Engineer: The target is a Pseudomonas YafO family toxin from a type II toxin-antitoxin system: MLPPYFGREAAYVRPQAAINAGLMHIHIAIPPTVFPEHRPQYDRTCPMGDPNGDAALVYTQGLYEEDRYSLIALLHPDAHARARRREIMDYLARVASRFRDKY

The starting binder is this nanobody: QVQLVESGGGLAQAGGSLRLSCAASGRTFSIRYMAWFRQPPGKEREFVAAGGRKMVRTYYADSVKGRFTISRDNAKNTVYLQMNSLKPEDTAVYYCAAAENPAYYQSELYDYWGQGTQVTVSS

Folding the sequences together gives this model.
């Protein structure tokens, strides 16, 4: 069971480098932001119009050891906008790929 | 280069159980995630369940959580969906899908799809 400040998990669907690197993220409610209590975890997304309430923890799963994970970055504030920047996502994909080359 | 074939569908009574199978063949060593989706009559295809090769993390749609279980036999390259406490709204064509990278509920990230197997649940 996840803490109430963890939200929806998803894989990044762009750019292609992020897909190939298995980059994933989970939305995080950072105070004073909270997810509504009635909302199931997979429906908990951060608001697009509130940069300070928009956070995502970026991670990846091992290629060979599927129970091994790497926490790579916290995107905040404005996690959605940061994830649209190619230079950021390419760098995170490179970090994820180095982890997956080993694990 | 991967083929997926579903089986185990059919008619069930409400409250009953069915077990679906999806056999993978071809270049299966590249498959990391497998999932079940379903398409109810007249509705869009929706996510049911997913997991990786070891099933360390598994994911379920809220509508099936606690009733359906995804599992995997890697020696047979087969994924299963155990469906318990069936309801008429579970009536759908069930599709098996596979991906080379983590894909969760996001259908656009699944690279390979089966042809589907019909499940019909009567009251």
């Amino acid at each position: 069971m996840l803490p109430p400040y963890f939200g929806r998990e998803a894989a990044y669907v762009r750019p292609q480098a992020a897909i190939n690197a298995g980059l994933m993220h989970i939305h995080i409610a950072i105070p004073p932001t909270v997810f509504p209590e009635h909302r199931p975890q997979y429906d908990r997304t951060c608001p697009m119009g509130d940069p300070n309430g928009d956070a995502a923890l970026v991670y990846t799963q091992g290629l060979y050891e599927e129970d091994r994970y790497s926490l790579i970055a916290l995107l905040h504030p404005d996690a959605h906008a940061r994830a649209r920047r190619r230079e950021i996502m390419d760098y995170l994909a490179r970090v994820a790929s180095r982890f997956r080359d080993k694990y | 280069q991967v083929q997926l074939v579903e089986s185990g569908g059919g008619l069930a009574q409400a409250g009953g159980s069915l077990r679906l199978s999806c056999a993978a063949s071809g270049r299966t060593f590249s498959i990391r995630y497998m999932a079940w989706f379903r398409q109810p009559p007249g509705k869009e295809r929706e996510f049911v369940a997913a997991g990786g090769r070891k099933m360390v993390r598994t994911y379920y749609a809220d509508s099936v959580k606690g009733r359906f279980t995804i599992s995997r036999d890697n020696a047979k390259n087969t994924v299963y969906l155990q469906m318990n406490s069936l309801k008429p709204e579970d009536t759908a064509v069930y599709y098996c899908a596979a991906a080379e990278n983590p894909a969760y509920y996001q259908s656009e990230l699944y690279d390979y799809w089966g042809q589907g197997t019909q499940v019909t649940v009567s009251s």

Where do they meet?

Analyst: Numbering sequentially along each chain, the binder's CDR3 covers target Arg8 to Val13 and reaches Ile19, Gly22 and Met24. CDR2 faces the target's acidic Glu9, Glu66 and Asp67, while CDR1 lies by target Gln61 and Leu63. All complexes here are modeled, and the outcomes drawn from them are predictions rather than measurements.

Engineer: Binder Lys54 contacts target Glu66, Pro102 rests on target Gly22 and Met24, and Gln106 on target Ala10 and Ala11. What do Lys54Tyr, Pro102Thr and Gln106Tyr do?

Analyst: That design greatly underperforms the start in silico, with no reliable placement on the target. Losing proline's rigidity may loosen CDR3, but the swaps cannot be judged separately.

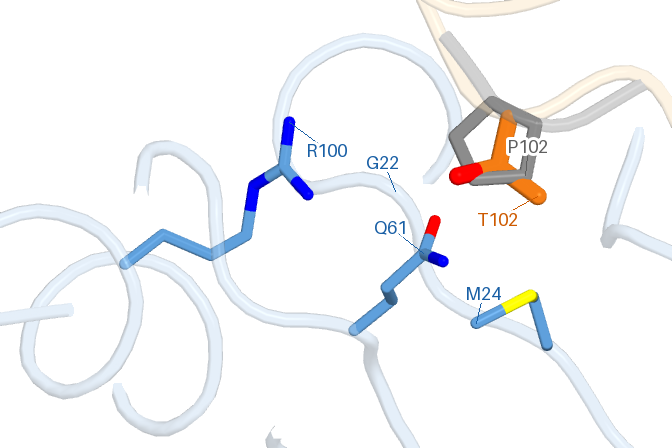
Pro102Thr is overlaid on the earlier pose near target Gly22 and Met24, with the old side chain gray, the new one orange and target residues blue. These views use one predicted model apiece and draw its polar contacts as dashes; the description keeps to bonds found in a majority of the models.

Engineer: What about Tyr33Glu, Glu100Arg and Ala103Pro? Tyr33 grazes target Gln61, and the other two make no lasting contact.

Analyst: It underperforms badly in silico. Those sparse contacts don't explain why, though new charges and a proline could reshape the binder's loops.

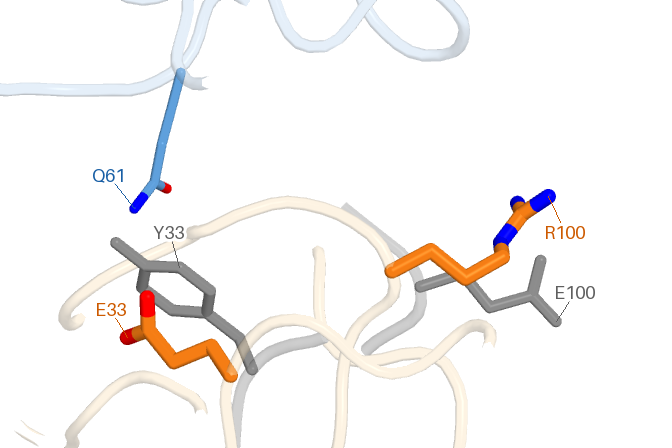
Binder swaps Tyr33Glu and Glu100Arg are shown with target Gln61.

Engineer: Take Lys54Tyr, Arg57Tyr and Leu109Ala. Lys54 meets target Glu66, Arg57 forms a salt bridge with target Glu9, and Leu109 leans on target Val13 and Ile19.

Analyst: In silico, this underperforms the start by a wide margin and settles nowhere convincing. Removing positive charges near acids while shrinking a hydrophobic contact may weaken both loops' predicted hold.

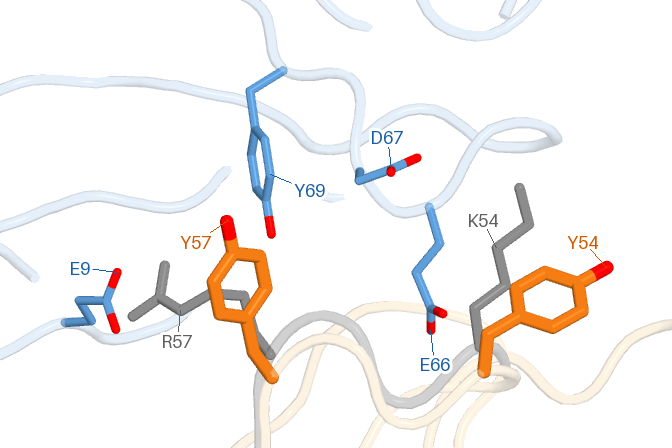
Arg57Tyr and Lys54Tyr appear beside target Glu9, Glu66 and Asp67.

Engineer: And Tyr105Glu with Leu109Ile? Tyr105 lies against target Arg8, hydrogen-bonding to it and to the Glu9 backbone; Leu109 covers target Val13 and Ile19.

Analyst: The pair underperforms in silico, and its contacts are uncertain. Glutamate might pair with target Arg8, but it gives up the ring and may be repelled by neighboring Glu9.

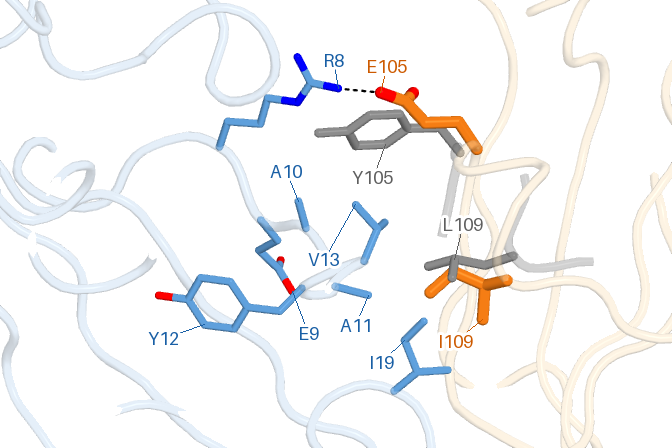
Leu109Ile and Tyr105Glu are drawn with target Arg8, Glu9, Val13 and Ile19.

Engineer: How do Ser30Asp, Tyr33Thr and Lys54Ser fare? Ser30 has no stable partner, Tyr33 brushes target Gln61, and Lys54 touches target Glu66.

Analyst: They underperform the start in silico, without a dependable pose. A more negative binder plausibly suits this acidic patch less well.

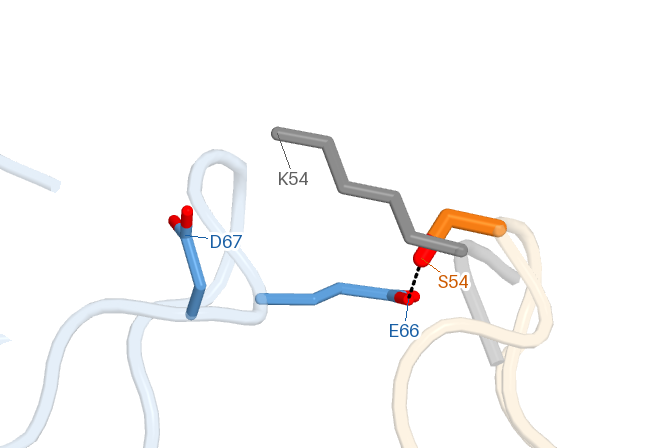
Lys54Ser is shown near target Glu66 and Asp67.

Engineer: Consider Tyr33Leu and Lys54His, by target Gln61 and Glu66, plus Asn101Gln. Asn101 hydrogen-bonds to the target's Ile19 backbone and Arg100.

Analyst: This design underperforms heavily in silico, and no clear complex emerges. Glutamine keeps the amide, but its extra carbon could misalign those hydrogen bonds.

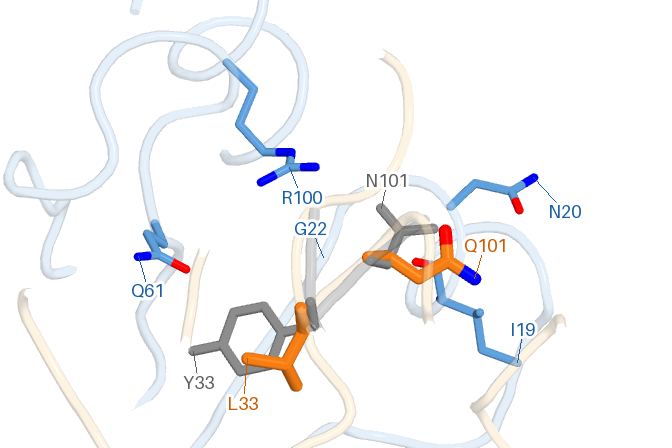
Asn101Gln and Tyr33Leu appear with target Ile19, Gln61 and Arg100.

Engineer: Suppose Lys54His and Asn101Tyr alter those same contacts, alongside Tyr104Arg. Tyr104 sits against target Glu9, Ala10 and Met24 and hydrogen-bonds to target Tyr59.

Analyst: The result underperforms severely in silico, leaving the start as the current lead. Its placement is unresolved, but arginine may be costly to bury beside target Met24.

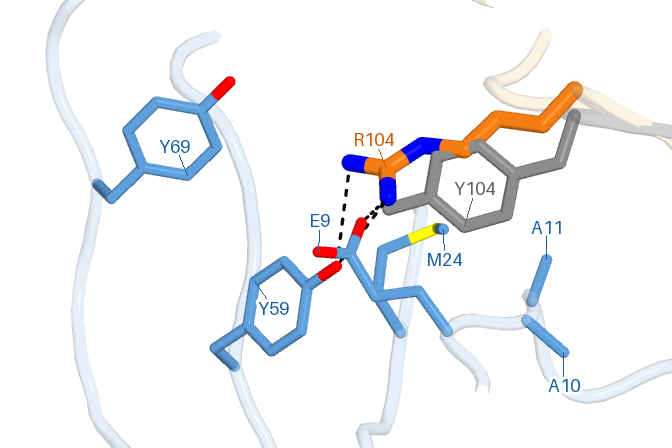
Tyr104Arg is drawn among target Glu9, Ala10, Met24 and Tyr59.

Engineer: What of Arg57Trp, Tyr105Phe and Leu109Ile? Arg57 pairs with target Glu9, Tyr105 bonds to target Arg8 and Glu9, and Leu109 touches target Val13 and Ile19.

Analyst: This design outperforms the start in silico and becomes the current lead. Trp57 lies against target Gln61 and makes a backbone hydrogen bond to Glu66. Phe105 rests on target Arg8 and Ala10, and Ile109 on target Val13. Binder Tyr33 now hydrogen-bonds to target Gln61, and the Val56 backbone to target Glu66, although Asn101 loses its bond to target Ile19. Better fit around target Gln61 and Glu66 may outweigh the lost polar contacts.

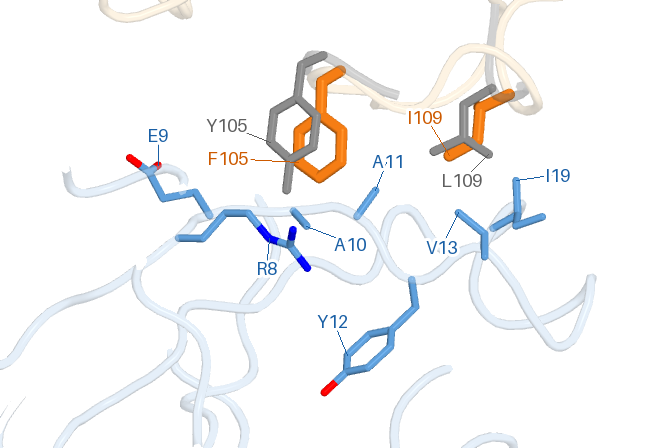
Tyr105Phe and Leu109Ile are shown with target Arg8, Ala10, Val13 and Ile19.

Engineer: On that lead, what follows from Ile31Thr, Val56Lys and Tyr59Lys? Ile31 has no regular partner, Val56 touches target Glu66 and Asp67, and binder Tyr59 touches target Glu9.

Analyst: Together they outperform the current lead in silico, and all three carry forward. Lys56 keeps valine's contacts and adds a salt bridge to target Asp67, while Lys59 forms one with target Glu9. Thr31 stays unengaged. Elsewhere, the binder's Met55 backbone gains a bond to target Glu66, and Lys54 and Tyr104 lose some packing. Matching the target's acids with positive charge is the likeliest benefit.

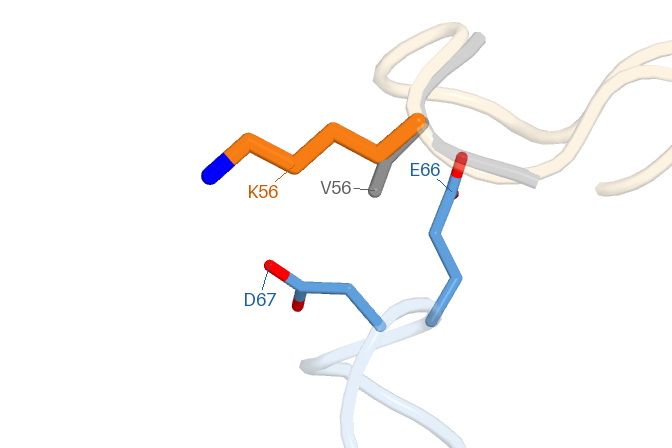
Val56Lys appears beside target Glu66 and Asp67.

Engineer: Now Tyr33Thr, Trp57Arg and Gln106His. Tyr33 and Trp57 both contact target Gln61, Trp57 also meets target Glu66, and Gln106 bonds to the target's Ala11 backbone.

Analyst: The design underperforms the current lead sharply in silico and lacks a trustworthy pose. Stripping both rings from around target Gln61 could be responsible.

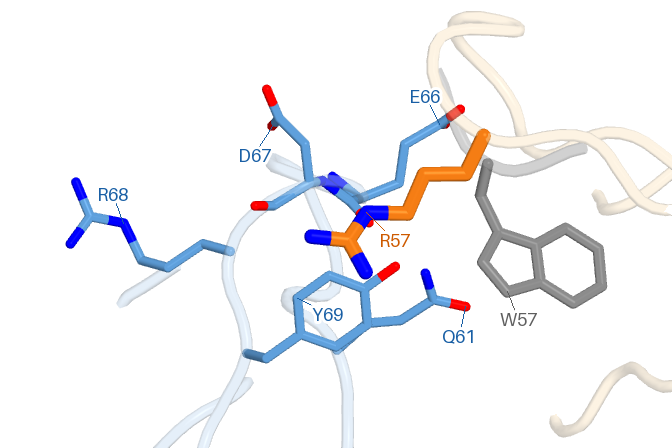
Trp57Arg is overlaid on the earlier pose near target Gln61, Glu66 and Tyr69.

Engineer: And Phe29Asp with Tyr104Ile? Phe29 makes no persistent contact, and Tyr104 now rests on target Glu9.

Analyst: In silico the pair outperforms the current lead and takes its place. Ile104 touches target Glu9 and Met24, while Asp29 finds no steady partner. A compact, branched hydrophobe may fit better against methionine, though an indirect contribution from Asp29 remains possible.

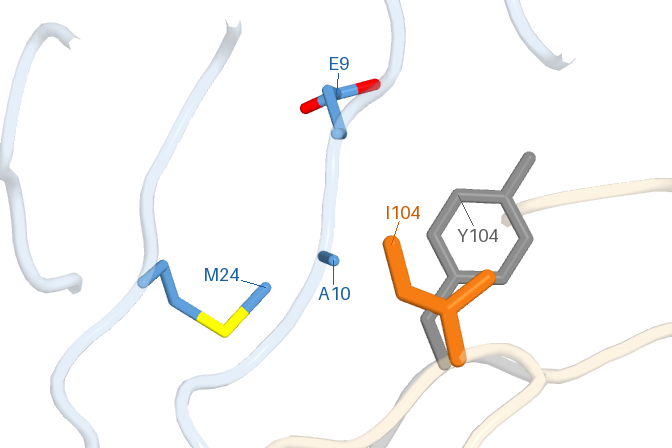
Tyr104Ile is shown with target Glu9, Ala10 and Met24.

Engineer: What happens with Tyr33Arg, Lys56Arg and Ile109Val? The old residues engage target Gln61, Asp67 and Val13, respectively.

Analyst: They underperform greatly in silico, with no clear binding mode. Two swaps look conservative, so suspicion falls on losing Tyr33, but arginine's broader tip at 56 or valine's shorter reach could also matter.

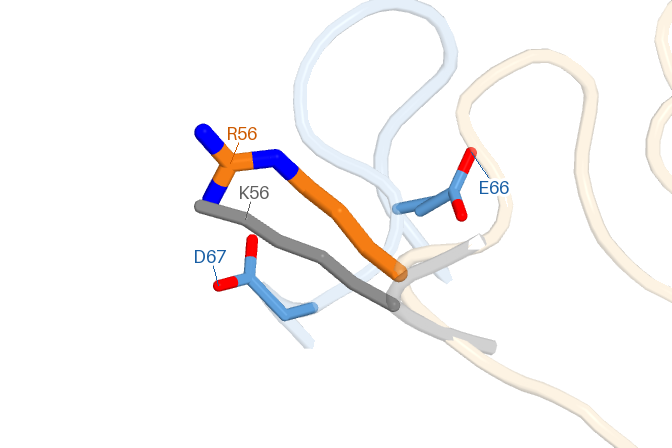
Lys56Arg is superimposed on the earlier pose beside target Glu66 and Asp67.

Engineer: How about Arg53Asp, Ile104Leu and Glu108Tyr? The Arg53 backbone bonds to target Glu66, Ile104 meets target Glu9 and Met24, and Glu108 touches target Val13.

Analyst: That combination underperforms by a long way in silico. Its contacts cannot be read reliably, but an aspartate near target Glu66 may bring repulsion.

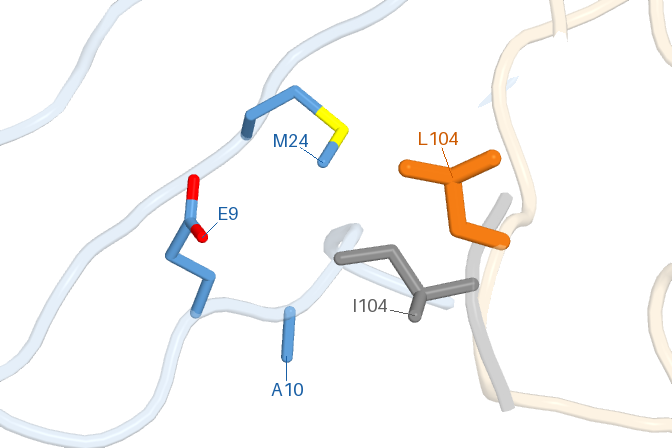
Ile104Leu is placed on the earlier pose near target Glu9, Ala10 and Met24.

Engineer: Lys56 pairs with target Asp67, Ile104 touches target Glu9 and Met24, and Phe105 covers target Arg8 and Ala10. What do Lys56Phe, Ile104His and Phe105Ile give?

Analyst: A design that underperforms markedly in silico, with no settled pose. It removes a salt-bridging charge, makes 104 more polar and loses the flat ring at 105, any of which might hurt.

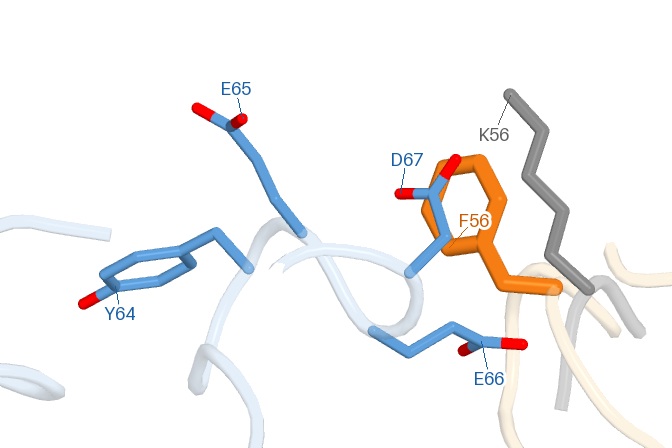
Lys56Phe is overlaid on the earlier pose by target Tyr64, Glu66 and Asp67.

Engineer: Consider Tyr33Pro, Phe105Leu and Glu108Tyr, at contacts with target Gln61, Arg8 and Val13, respectively.

Analyst: In silico it underperforms the current lead severely, and the complex is ill defined. Proline cannot reproduce tyrosine's interactions with target Gln61 and may also distort CDR1.

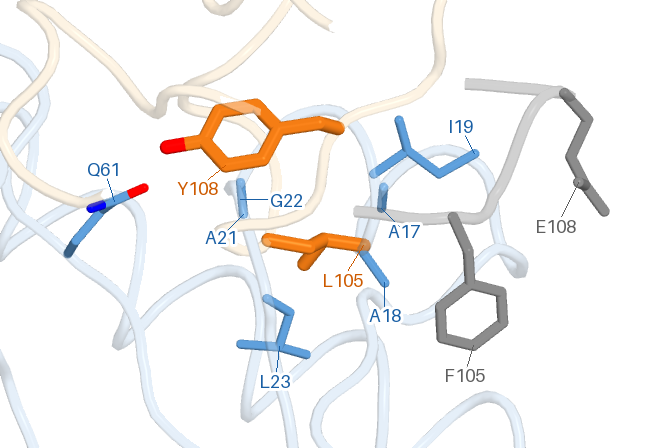
Phe105Leu and Glu108Tyr are laid onto the earlier pose, with target Ile19, Gly22 and Gln61 drawn.

Engineer: What if Phe105Leu comes with Gly52Leu instead? Phe105 lies on target Arg8 and Ala10, while Gly52 only skims target Glu66.

Analyst: This also underperforms heavily in silico, without a credible placement. Leucine may crowd CDR2 where glycine fits, or substitute poorly for the ring at 105.

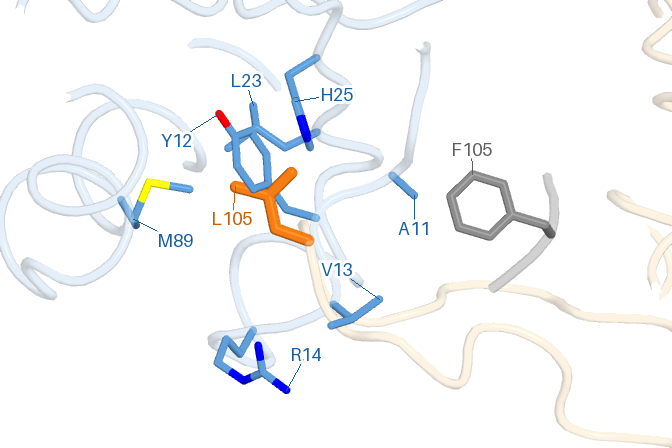
Phe105Leu is superimposed on the earlier pose, with target Ala11, Tyr12 and Val13 drawn.

Engineer: And Tyr33Arg, Lys56Tyr and Glu108Pro? Those positions contact target Gln61, Asp67 and Val13, in that order.

Analyst: The design underperforms by a large margin in silico. No firm pose supports an explanation, but tyrosine cannot keep the salt bridge, and proline could strain CDR3.

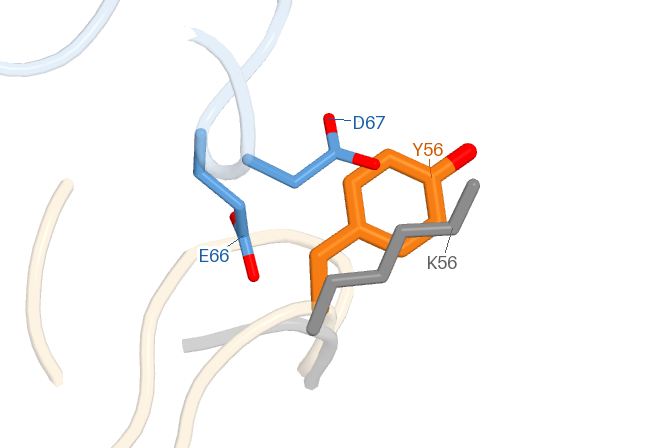
Lys56Tyr is placed on the earlier pose beside target Glu66 and Asp67.

Engineer: Take Arg32Glu, Tyr33Phe and Ala103Tyr. Arg32 leans on target Leu63, Tyr33 hydrogen-bonds to target Gln61, and Ala103 just reaches target Ala11.

Analyst: They underperform badly in silico, leaving the geometry uncertain. The charge reversal, the missing hydroxyl at 33 and the added bulk at 103 are all plausible causes.

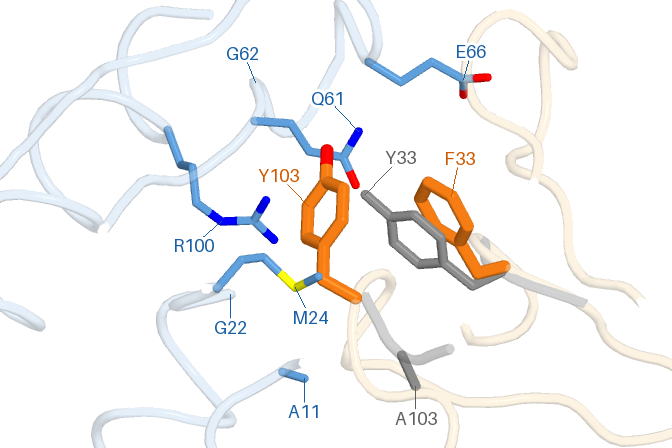
Ala103Tyr and Tyr33Phe are overlaid on the earlier pose near target Ala11, Met24 and Gln61.

Engineer: What about Lys56Val, Trp57Arg and Gln106Ser? Lys56 pairs with target Asp67, Trp57 lies against target Gln61, Glu66 and Tyr69, and Gln106 spans target Ala10, Ala11 and Val13.

Analyst: In silico this greatly underperforms the current lead and yields no reliable complex. Restoring the starting residues at 56 and 57 probably sacrifices charge pairing and packing, and serine may be too short to replace glutamine.

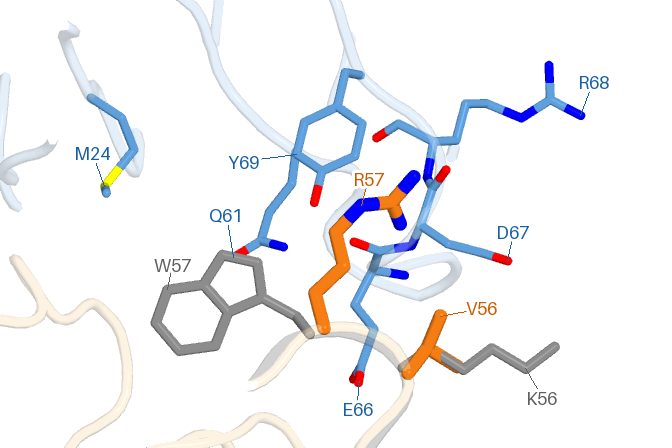
Trp57Arg and Lys56Val are laid onto the earlier pose near target Gln61, Glu66, Asp67 and Tyr69.

Engineer: Which design comes out best overall?

Analyst: The one carrying Phe29Asp, Ile31Thr, Val56Lys, Arg57Trp, Tyr59Lys, Tyr104Ile, Tyr105Phe and Leu109Ile. It far outperforms the start in silico, with moderate confidence in its predicted interface. Its sequence is: QVQLVESGGGLAQAGGSLRLSCAASGRTDSTRYMAWFRQPPGKEREFVAAGGRKMKWTKYADSVKGRFTISRDNAKNTVYLQMNSLKPEDTAVYYCAAAENPAIFQSEIYDYWGQGTQVTVSS

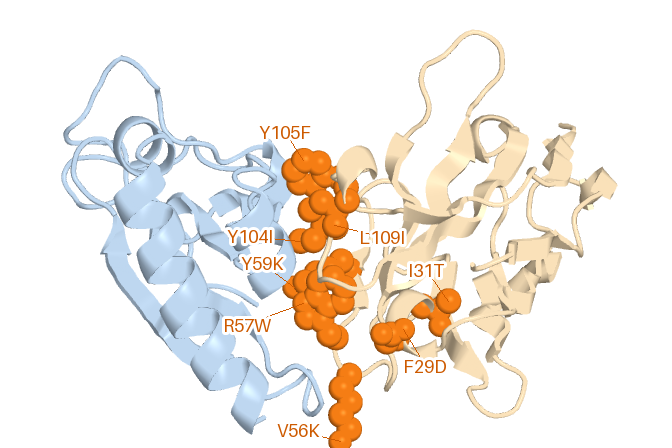
The whole final complex shows the target in pale blue and the binder in pale orange, with side chains that differ from the start as orange spheres.

Engineer: So what does this target want from a binder?

Analyst: The predictions favor positive charge facing its acids, with binder Lys56 at target Asp67 and binder Lys59 at target Glu9, while the CDR2 backbone hydrogen-bonds to target Glu66. They also favor the aromatic Tyr33 and Trp57 around target Gln61.

In CDR3, they favor hydrophobic side chains of particular shapes: Ile104 against target Met24, the Phe105 ring on target Arg8 and Ala10, and Ile109 on target Val13. Binder Asn101 and Gln106 supply amides that bond to the target backbone, and Pro102 fits against target Gly22.

They disfavor designs that replace binder Tyr33, Asn101 or Gln106, remove the ring at 105, undo Lys56 or Trp57, add prolines to the loops, or put acid near target Glu66. Every swap comes in company, however, so these are preferences inferred from combinations, and no single residue's effect is established.